Variants of a minibinder against a Shouchella transcriptional activator

The target was a transcriptional activator from Shouchella.

Target sequence: MGAAEKLQKATFKHVEAELYQYPHTVKEIKKRRLELLHPYLEEVDENTGMGVNSVRSVSRPTEQMATRLTADRRLRNLEEIAEAIEAVYNDLPDKQKEFVRMRYWSGRQNASPVKIAMEIDVSERTVHNYRRKIVEVIGKRIGWI

Starting binder sequence: SREEFERLRRELLRRYGRDPEEREVALAIFAAGIRQGLTPKQIANLVQTAVEIVRERERRRAQ

Predicted complex (target, then binder):
Amino acid sequence: MGAAEKLQKATFKHVEAELYQYPHTVKEIKKRRLELLHPYLEEVDENTGMGVNSVRSVSRPTEQMATRLTADRRLRNLEEIAEAIEAVYNDLPDKQKEFVRMRYWSGRQNASPVKIAMEIDVSERTVHNYRRKIVEVIGKRIGWI
Amino acid sequence: SREEFERLRRELLRRYGRDPEEREVALAIFAAGIRQGLTPKQIANLVQTAVEIVRERERRRAQ
């Protein structure tokens, strides 16, 4: 197996791993947003009266919070991955949405290709084609493929 | 585009403009998000999250 084929397979598996982890990625995004907001909540409580009387200006605690929240590279990376998955999923036809939910988002035990094929009334070959296409489209949208 | 960001700004003021703190938070995130190259959707999501947390703090203060 050549180096290019190993990279393609590794990239496909990496994108697929992000698809499996999407529910956890959503939770991590929420957690990170709270971590970035926490200093603002403490600063505003202690600096009562500063900057909140003007509807046309932004206080220093608010400006600092906004900078942290929008500049955080970890949050941005998580949001971009989640958004790519969401965008692709939302444009899928109903059968392919059900495939994604059954294979990747069914909790502790994800359904086999055979079970998915039976449940959504398609061939196993079609299930494998759904997997390949969906993972590739997500990878392209993220910019890894 | 400029048009998408102008629509977002008007929507943020419509949703959050009545409360001075919420308006200040929304506008700060909007301005900072543009500087950081975020999309309108990314900015909207951050504003919504920040305002929800501010509202939760206010509910706890009222207890």

All structures and changes in binding described here were predicted by computation, not measured.

1. The first trial made the change Gln42Asp in the binder's third helix, where glutamine had only grazed target Glu80. Predicted binding was weaker than for the starting design. The aspartate sat close to target Glu83, so repulsion between like charges was the likely cause.

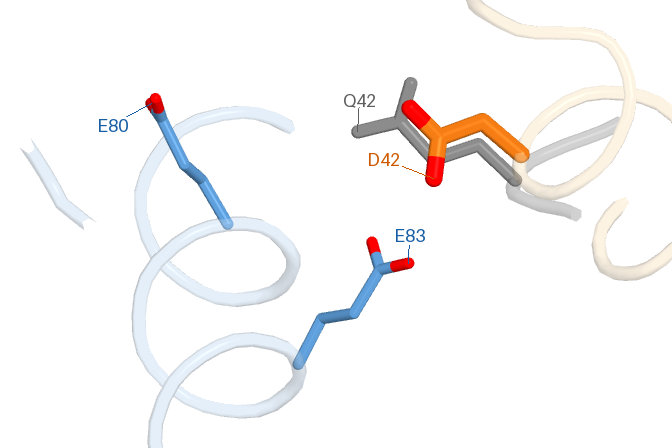
Gln42Asp near target Glu80 and Glu83, with the old side chain in gray, the new one in orange and target residues in blue. Throughout, dashed lines are the polar contacts of just the one model drawn; the description keeps to bonds found in a majority of the models.

2. Ile29Met/Leu38His/Ile53Trp altered three hydrophobic positions of the starting design. Ile29, in the second helix, had rested on target Met65, Ala66 and Leu69; loop residue Leu38 on target Thr70 and Arg76; and Ile53, in the third helix, on target Leu34, Leu37 and Leu41. The variant ranked far lower. His38 added a hydrogen bond to the target's Thr70 backbone, but Met29 lost target Met65, and Trp53 traded target Leu34 for Tyr40. Poorer hydrophobic fit may have outweighed the polar gains, though no single change could be blamed.

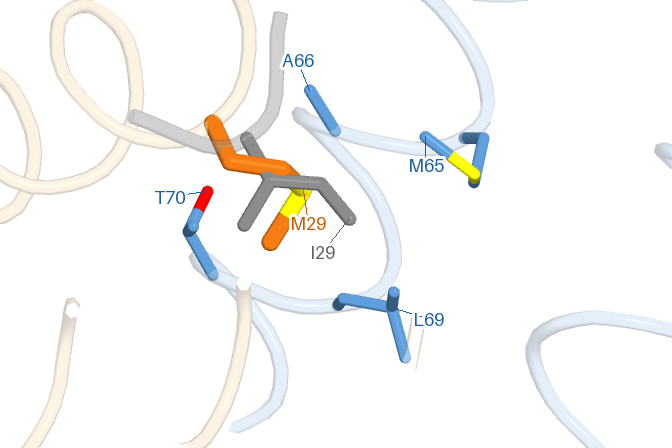
Ile29Met beside target Met65, Ala66, Leu69 and Thr70.

3. Val25Phe/Ile53Leu enlarged a second-helix valine that touched target Met65 and reshaped the residue facing target Leu34, Leu37 and Leu41. The modelled interaction got weaker. Leu53 kept those partners and Phe25 added target Thr62, yet binder Glu21 lost its hydrogen bond to target Tyr40, and binder Lys41 its salt bridge to target Glu83. The new shapes may have shifted how the binder sat.

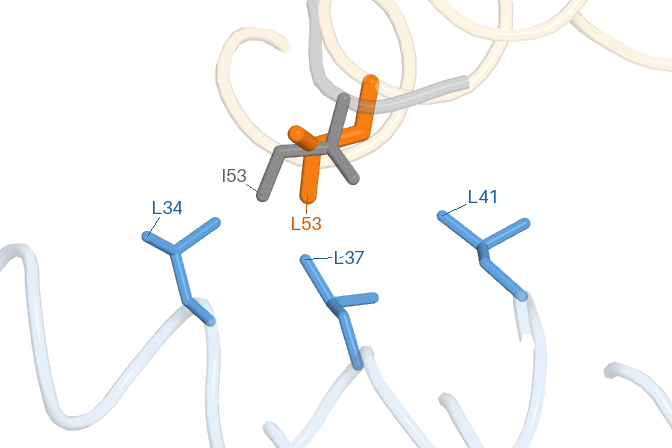
Ile53Leu against target Leu34, Leu37 and Leu41.

4. Arg23Asp/Ile29Val/Ile53Arg changed a second-helix arginine with no lasting target contact, along with both isoleucines lying on the target's hydrophobic side chains. The calculation strongly disfavored it, and no reliable bound arrangement emerged. Placing a charge among leucines while shortening residue 29 plausibly undermined the packing.

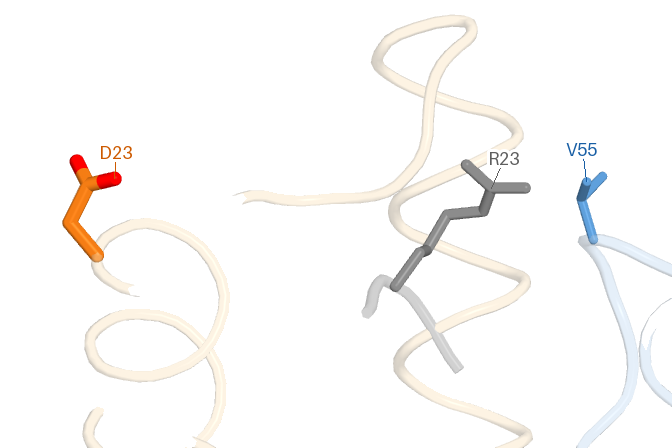
Arg23Asp near target Val55, with the variant overlaid on the earlier design's pose.

5. In Ile29Met/Asn45Asp/Arg61Asn, the isoleucine facing target Met65, Ala66 and Leu69 changed together with two third-helix residues: Asn45, which had no steady partner, and Arg61, which formed a salt bridge with target Asp45. Predicted binding was much weaker. The binder could not be placed with confidence, leaving disturbed packing and a lost charge pair as possible explanations.

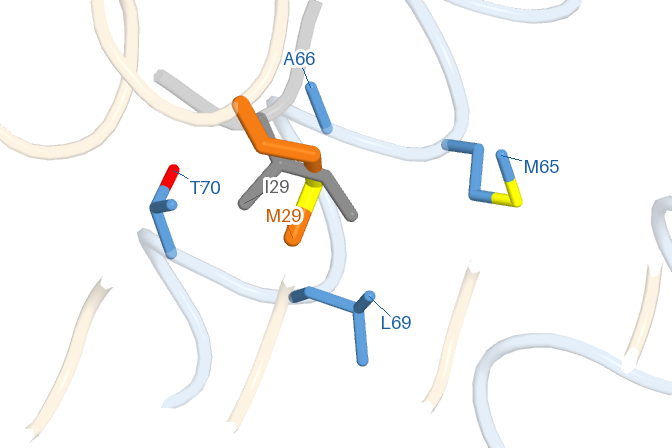
Ile29Met with target Met65, Ala66, Leu69 and Thr70 nearby.

6. Gln36Trp replaced a second-helix residue that lay against target Thr70 and Ala71 and hydrogen-bonded through its backbone to target Arg76. By the score, this variant was far inferior. It gave no dependable complex, perhaps because the large indole ring did not fit there.

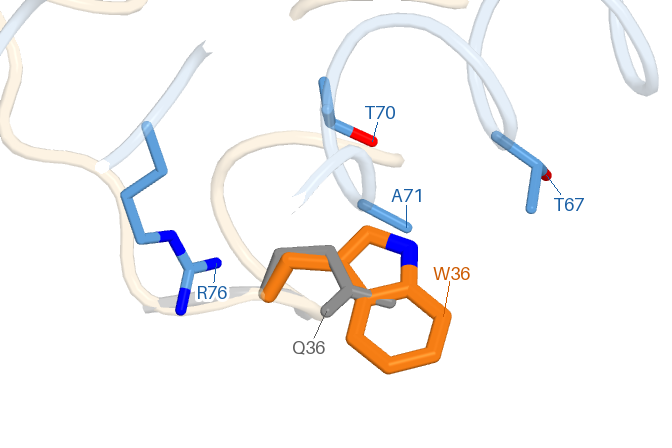
Gln36Trp superimposed on the earlier design's pose, beside target Thr67, Thr70, Ala71 and Arg76.

7. Glu21Ile/Arg57Lys changed the second-helix glutamate hydrogen-bonded to target Tyr40 and a third-helix arginine resting on target Leu41. The ranking was about the same, so the starting design stayed the best design so far. Ile21 only brushed Tyr40, while Lys57 kept the Leu41 contact and formed a salt bridge with target Asp45. The loss and the gain may have cancelled.

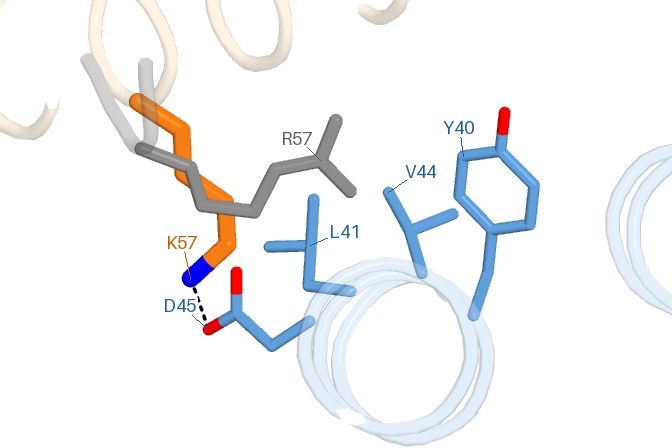
Arg57Lys near target Tyr40, Leu41, Val44 and Asp45.

8. Leu46Lys/Arg57Tyr acted on the third helix, where Leu46 had contacted target Leu69 and Thr70, and Arg57 target Leu41. The modelled interaction became much weaker, with no trustworthy placement of the binder. Burying a lysine's charge at a hydrophobic contact was a plausible cause, although this trial did not separate the two changes.

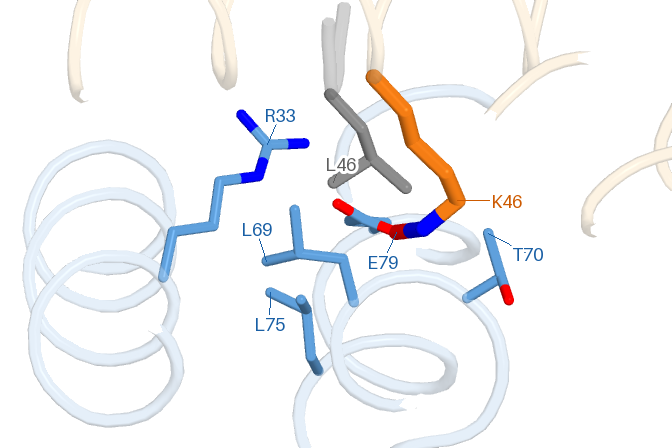
Leu46Lys among target Arg33, Leu69, Thr70, Leu75 and Glu79.

9. Glu24Ser shortened a second-helix residue that lay against target Val58 and Thr62 and hydrogen-bonded to target Ser59 and Thr62. The calculation favored this variant, which became the best design so far. Ser24 kept only a faint touch on Thr62, so the contacts did not explain the gain.

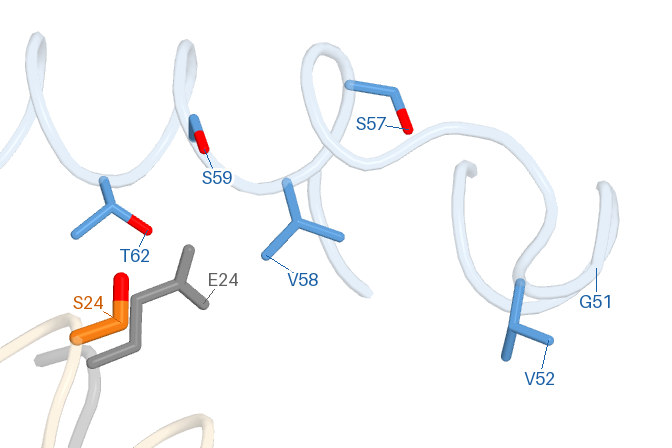
Glu24Ser near target Ser57, Val58, Ser59 and Thr62.

10. With Ser24 carried forward, Ile29Tyr put an aromatic ring where isoleucine had met target Met65, Ala66 and Leu69. The design ranked far lower, and its bound position was uncertain. This single change suggested that the patch had little tolerance for a bulky ring with a polar tip.

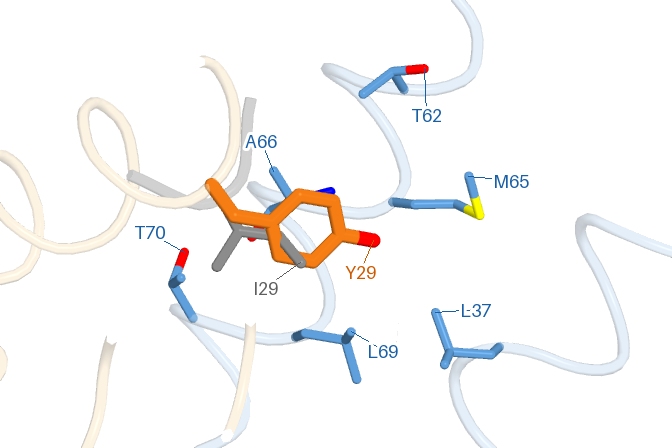
Ile29Tyr among target Leu37, Thr62, Met65, Ala66, Leu69 and Thr70.

11. Glu21Gln/Glu22Ala/Glu58Met removed three negative charges from the binder. Glu21 had hydrogen-bonded to target Tyr40, whereas neighboring Glu22 and third-helix Glu58 had no consistent partners. Predicted binding was stronger, and all three changes were kept. Gln21 preserved the hydrogen bond, Ala22 stayed out of contact, and Met58 settled against target Val44. Binder Arg57 gained a salt bridge to target Glu42, and binder Arg61 leaned on target Asp45, although binder Ile53 lost target Leu41. Both the new hydrophobic contact and less repulsion from this acidic stretch of the target could have contributed.

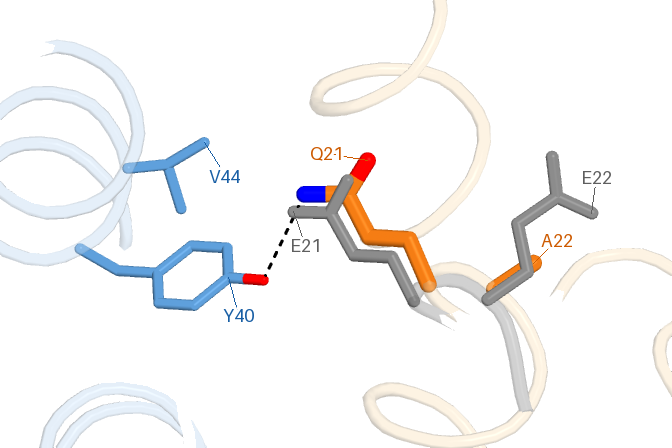
Glu21Gln and Glu22Ala with target Tyr40 and Val44.

12. Phe5Tyr added a hydroxyl group to a first-helix residue that made no steady contact with the target. The modelled interaction was essentially unchanged, and the change was not kept. Tyr5 found no partner either, as expected for a position away from the interface.

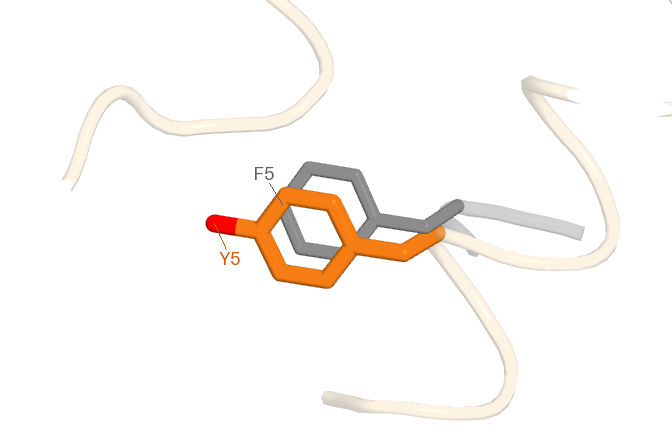
Phe5Tyr, with no target residue close enough to be drawn.

13. Ser24Glu restored the original glutamate where serine lightly touched target Thr62. It ranked about level with the best design so far, so serine stayed. Glu24 lay against Thr62 and hydrogen-bonded to it. Set beside trial 9, this suggested that serine's advantage depended on the surrounding sequence.

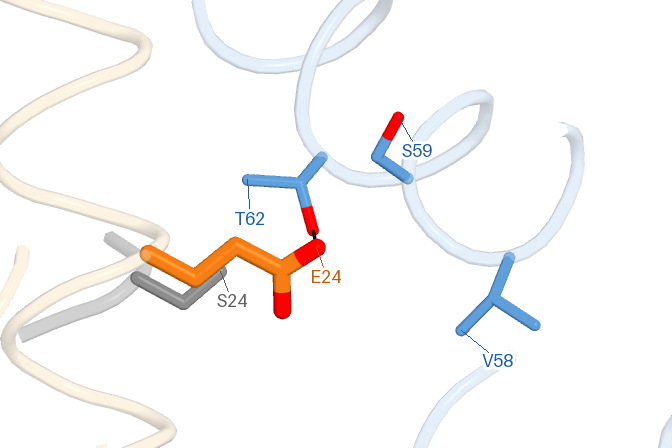
Ser24Glu beside target Val58, Ser59 and Thr62.

14. Gln21Glu/Arg57Tyr changed the glutamine bonded to target Tyr40 and the arginine that touched target Leu41 and paired with target Glu42 and Asp45. The calculation showed no clear preference, and neither change was kept. Glu21 scarcely reached Tyr40, while Tyr57 lay on Leu41 and Asp45 and hydrogen-bonded to the latter, perhaps offsetting the lost salt bridges. Tolerance of Tyr57 here pointed to Leu46Lys as the likelier problem in trial 8.

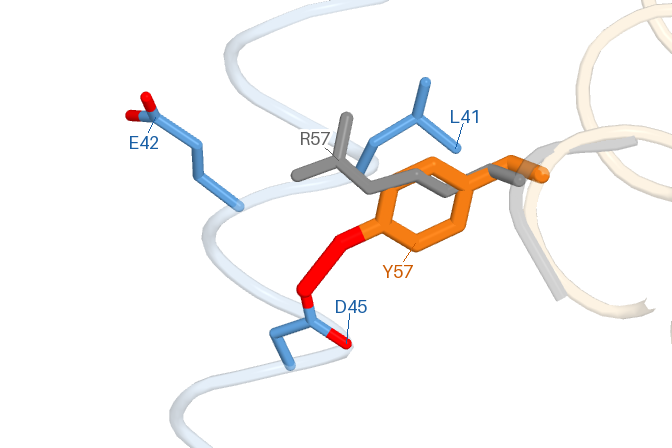
Arg57Tyr next to target Leu41, Glu42 and Asp45.

15. Ser24Glu/Thr49Ala replaced the serine grazing target Thr62 and a third-helix threonine that touched and hydrogen-bonded to target Arg33. The pair was superior by the score and was carried forward. Glu24 hydrogen-bonded to Thr62 and the backbone of target Ser59, while Ala49 still touched Arg33 without the hydrogen bond. Because Ser24Glu alone had been neutral in trial 13, the gain probably required Thr49Ala, by itself or together with glutamate. Alanine's small size and preference for helices may have helped.

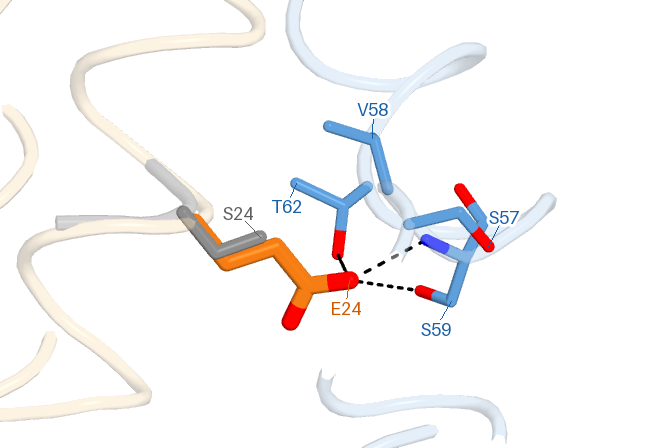
Ser24Glu with target Ser57, Val58, Ser59 and Thr62.

16. Arg23Leu/Gln36Asn changed an arginine without a steady partner and shortened the glutamine beside target Thr70, Ala71 and Arg76. Predicted binding stayed about the same, and the changes were not kept. Leu23 made no lasting contact, while Asn36 retained the old contacts and added a hydrogen bond to Thr70. Binder Arg35 gained one to target Thr67, but binder Glu24 lost its bond to target Thr62, and binder Ile53 its contact with target Arg33. These shifts may have balanced out.

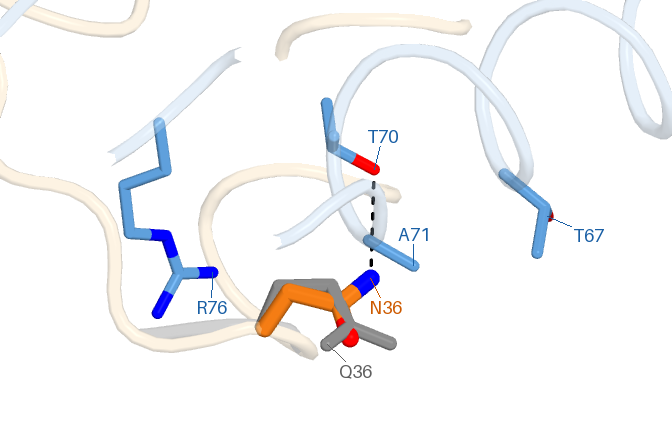
Gln36Asn near target Thr67, Thr70, Ala71 and Arg76.

The best design overall came from trial 15. It carried Glu21Gln/Glu22Ala/Thr49Ala/Glu58Met, and its predicted binding was much stronger than that of the starting design.

Final binder sequence: SREEFERLRRELLRRYGRDPQAREVALAIFAAGIRQGLTPKQIANLVQAAVEIVRERMRRRAQ

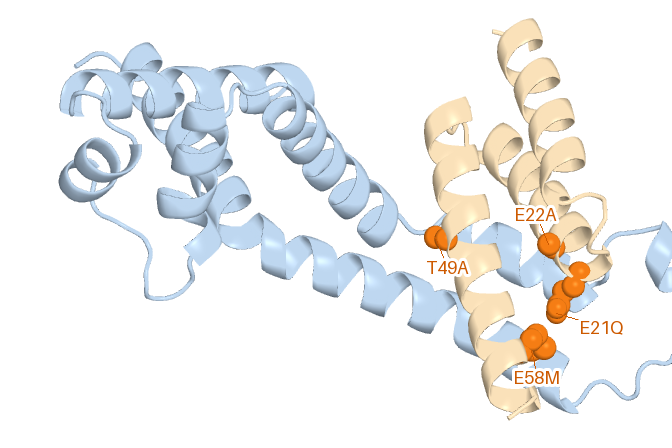
The final complex, with the target in pale blue, the binder in pale orange and the side chains that differ from the start as orange spheres.

The predictions favored a binder with an aliphatic center: Ile29 on target Met65, Ala66 and Leu69, Leu46 on target Leu69 and Thr70, and Ile53 on target Arg33, Leu34 and Leu37. Every variant that altered one of these ranked lower, although only position 29 was tested alone. Nearby, binder Leu38 lay against target Thr70 and Arg76, and binder position 36 accepted a modest amide side chain.

Around that center, the favored combination had alanine at binder position 49 facing target Arg33, methionine at 58 reaching target Val44, and uncharged residues at 21 and 22. Binder Lys41, Arg57 and Arg61 supplied positive charge opposite target Glu83 and Asp45. Binder position 57 also tolerated lysine or tyrosine in combination with other changes, and position 24 took serine or glutamate. The predictions argued against large rings at binder positions 29 and 36, an acid at 42 and, less certainly, charges at 46 and 53.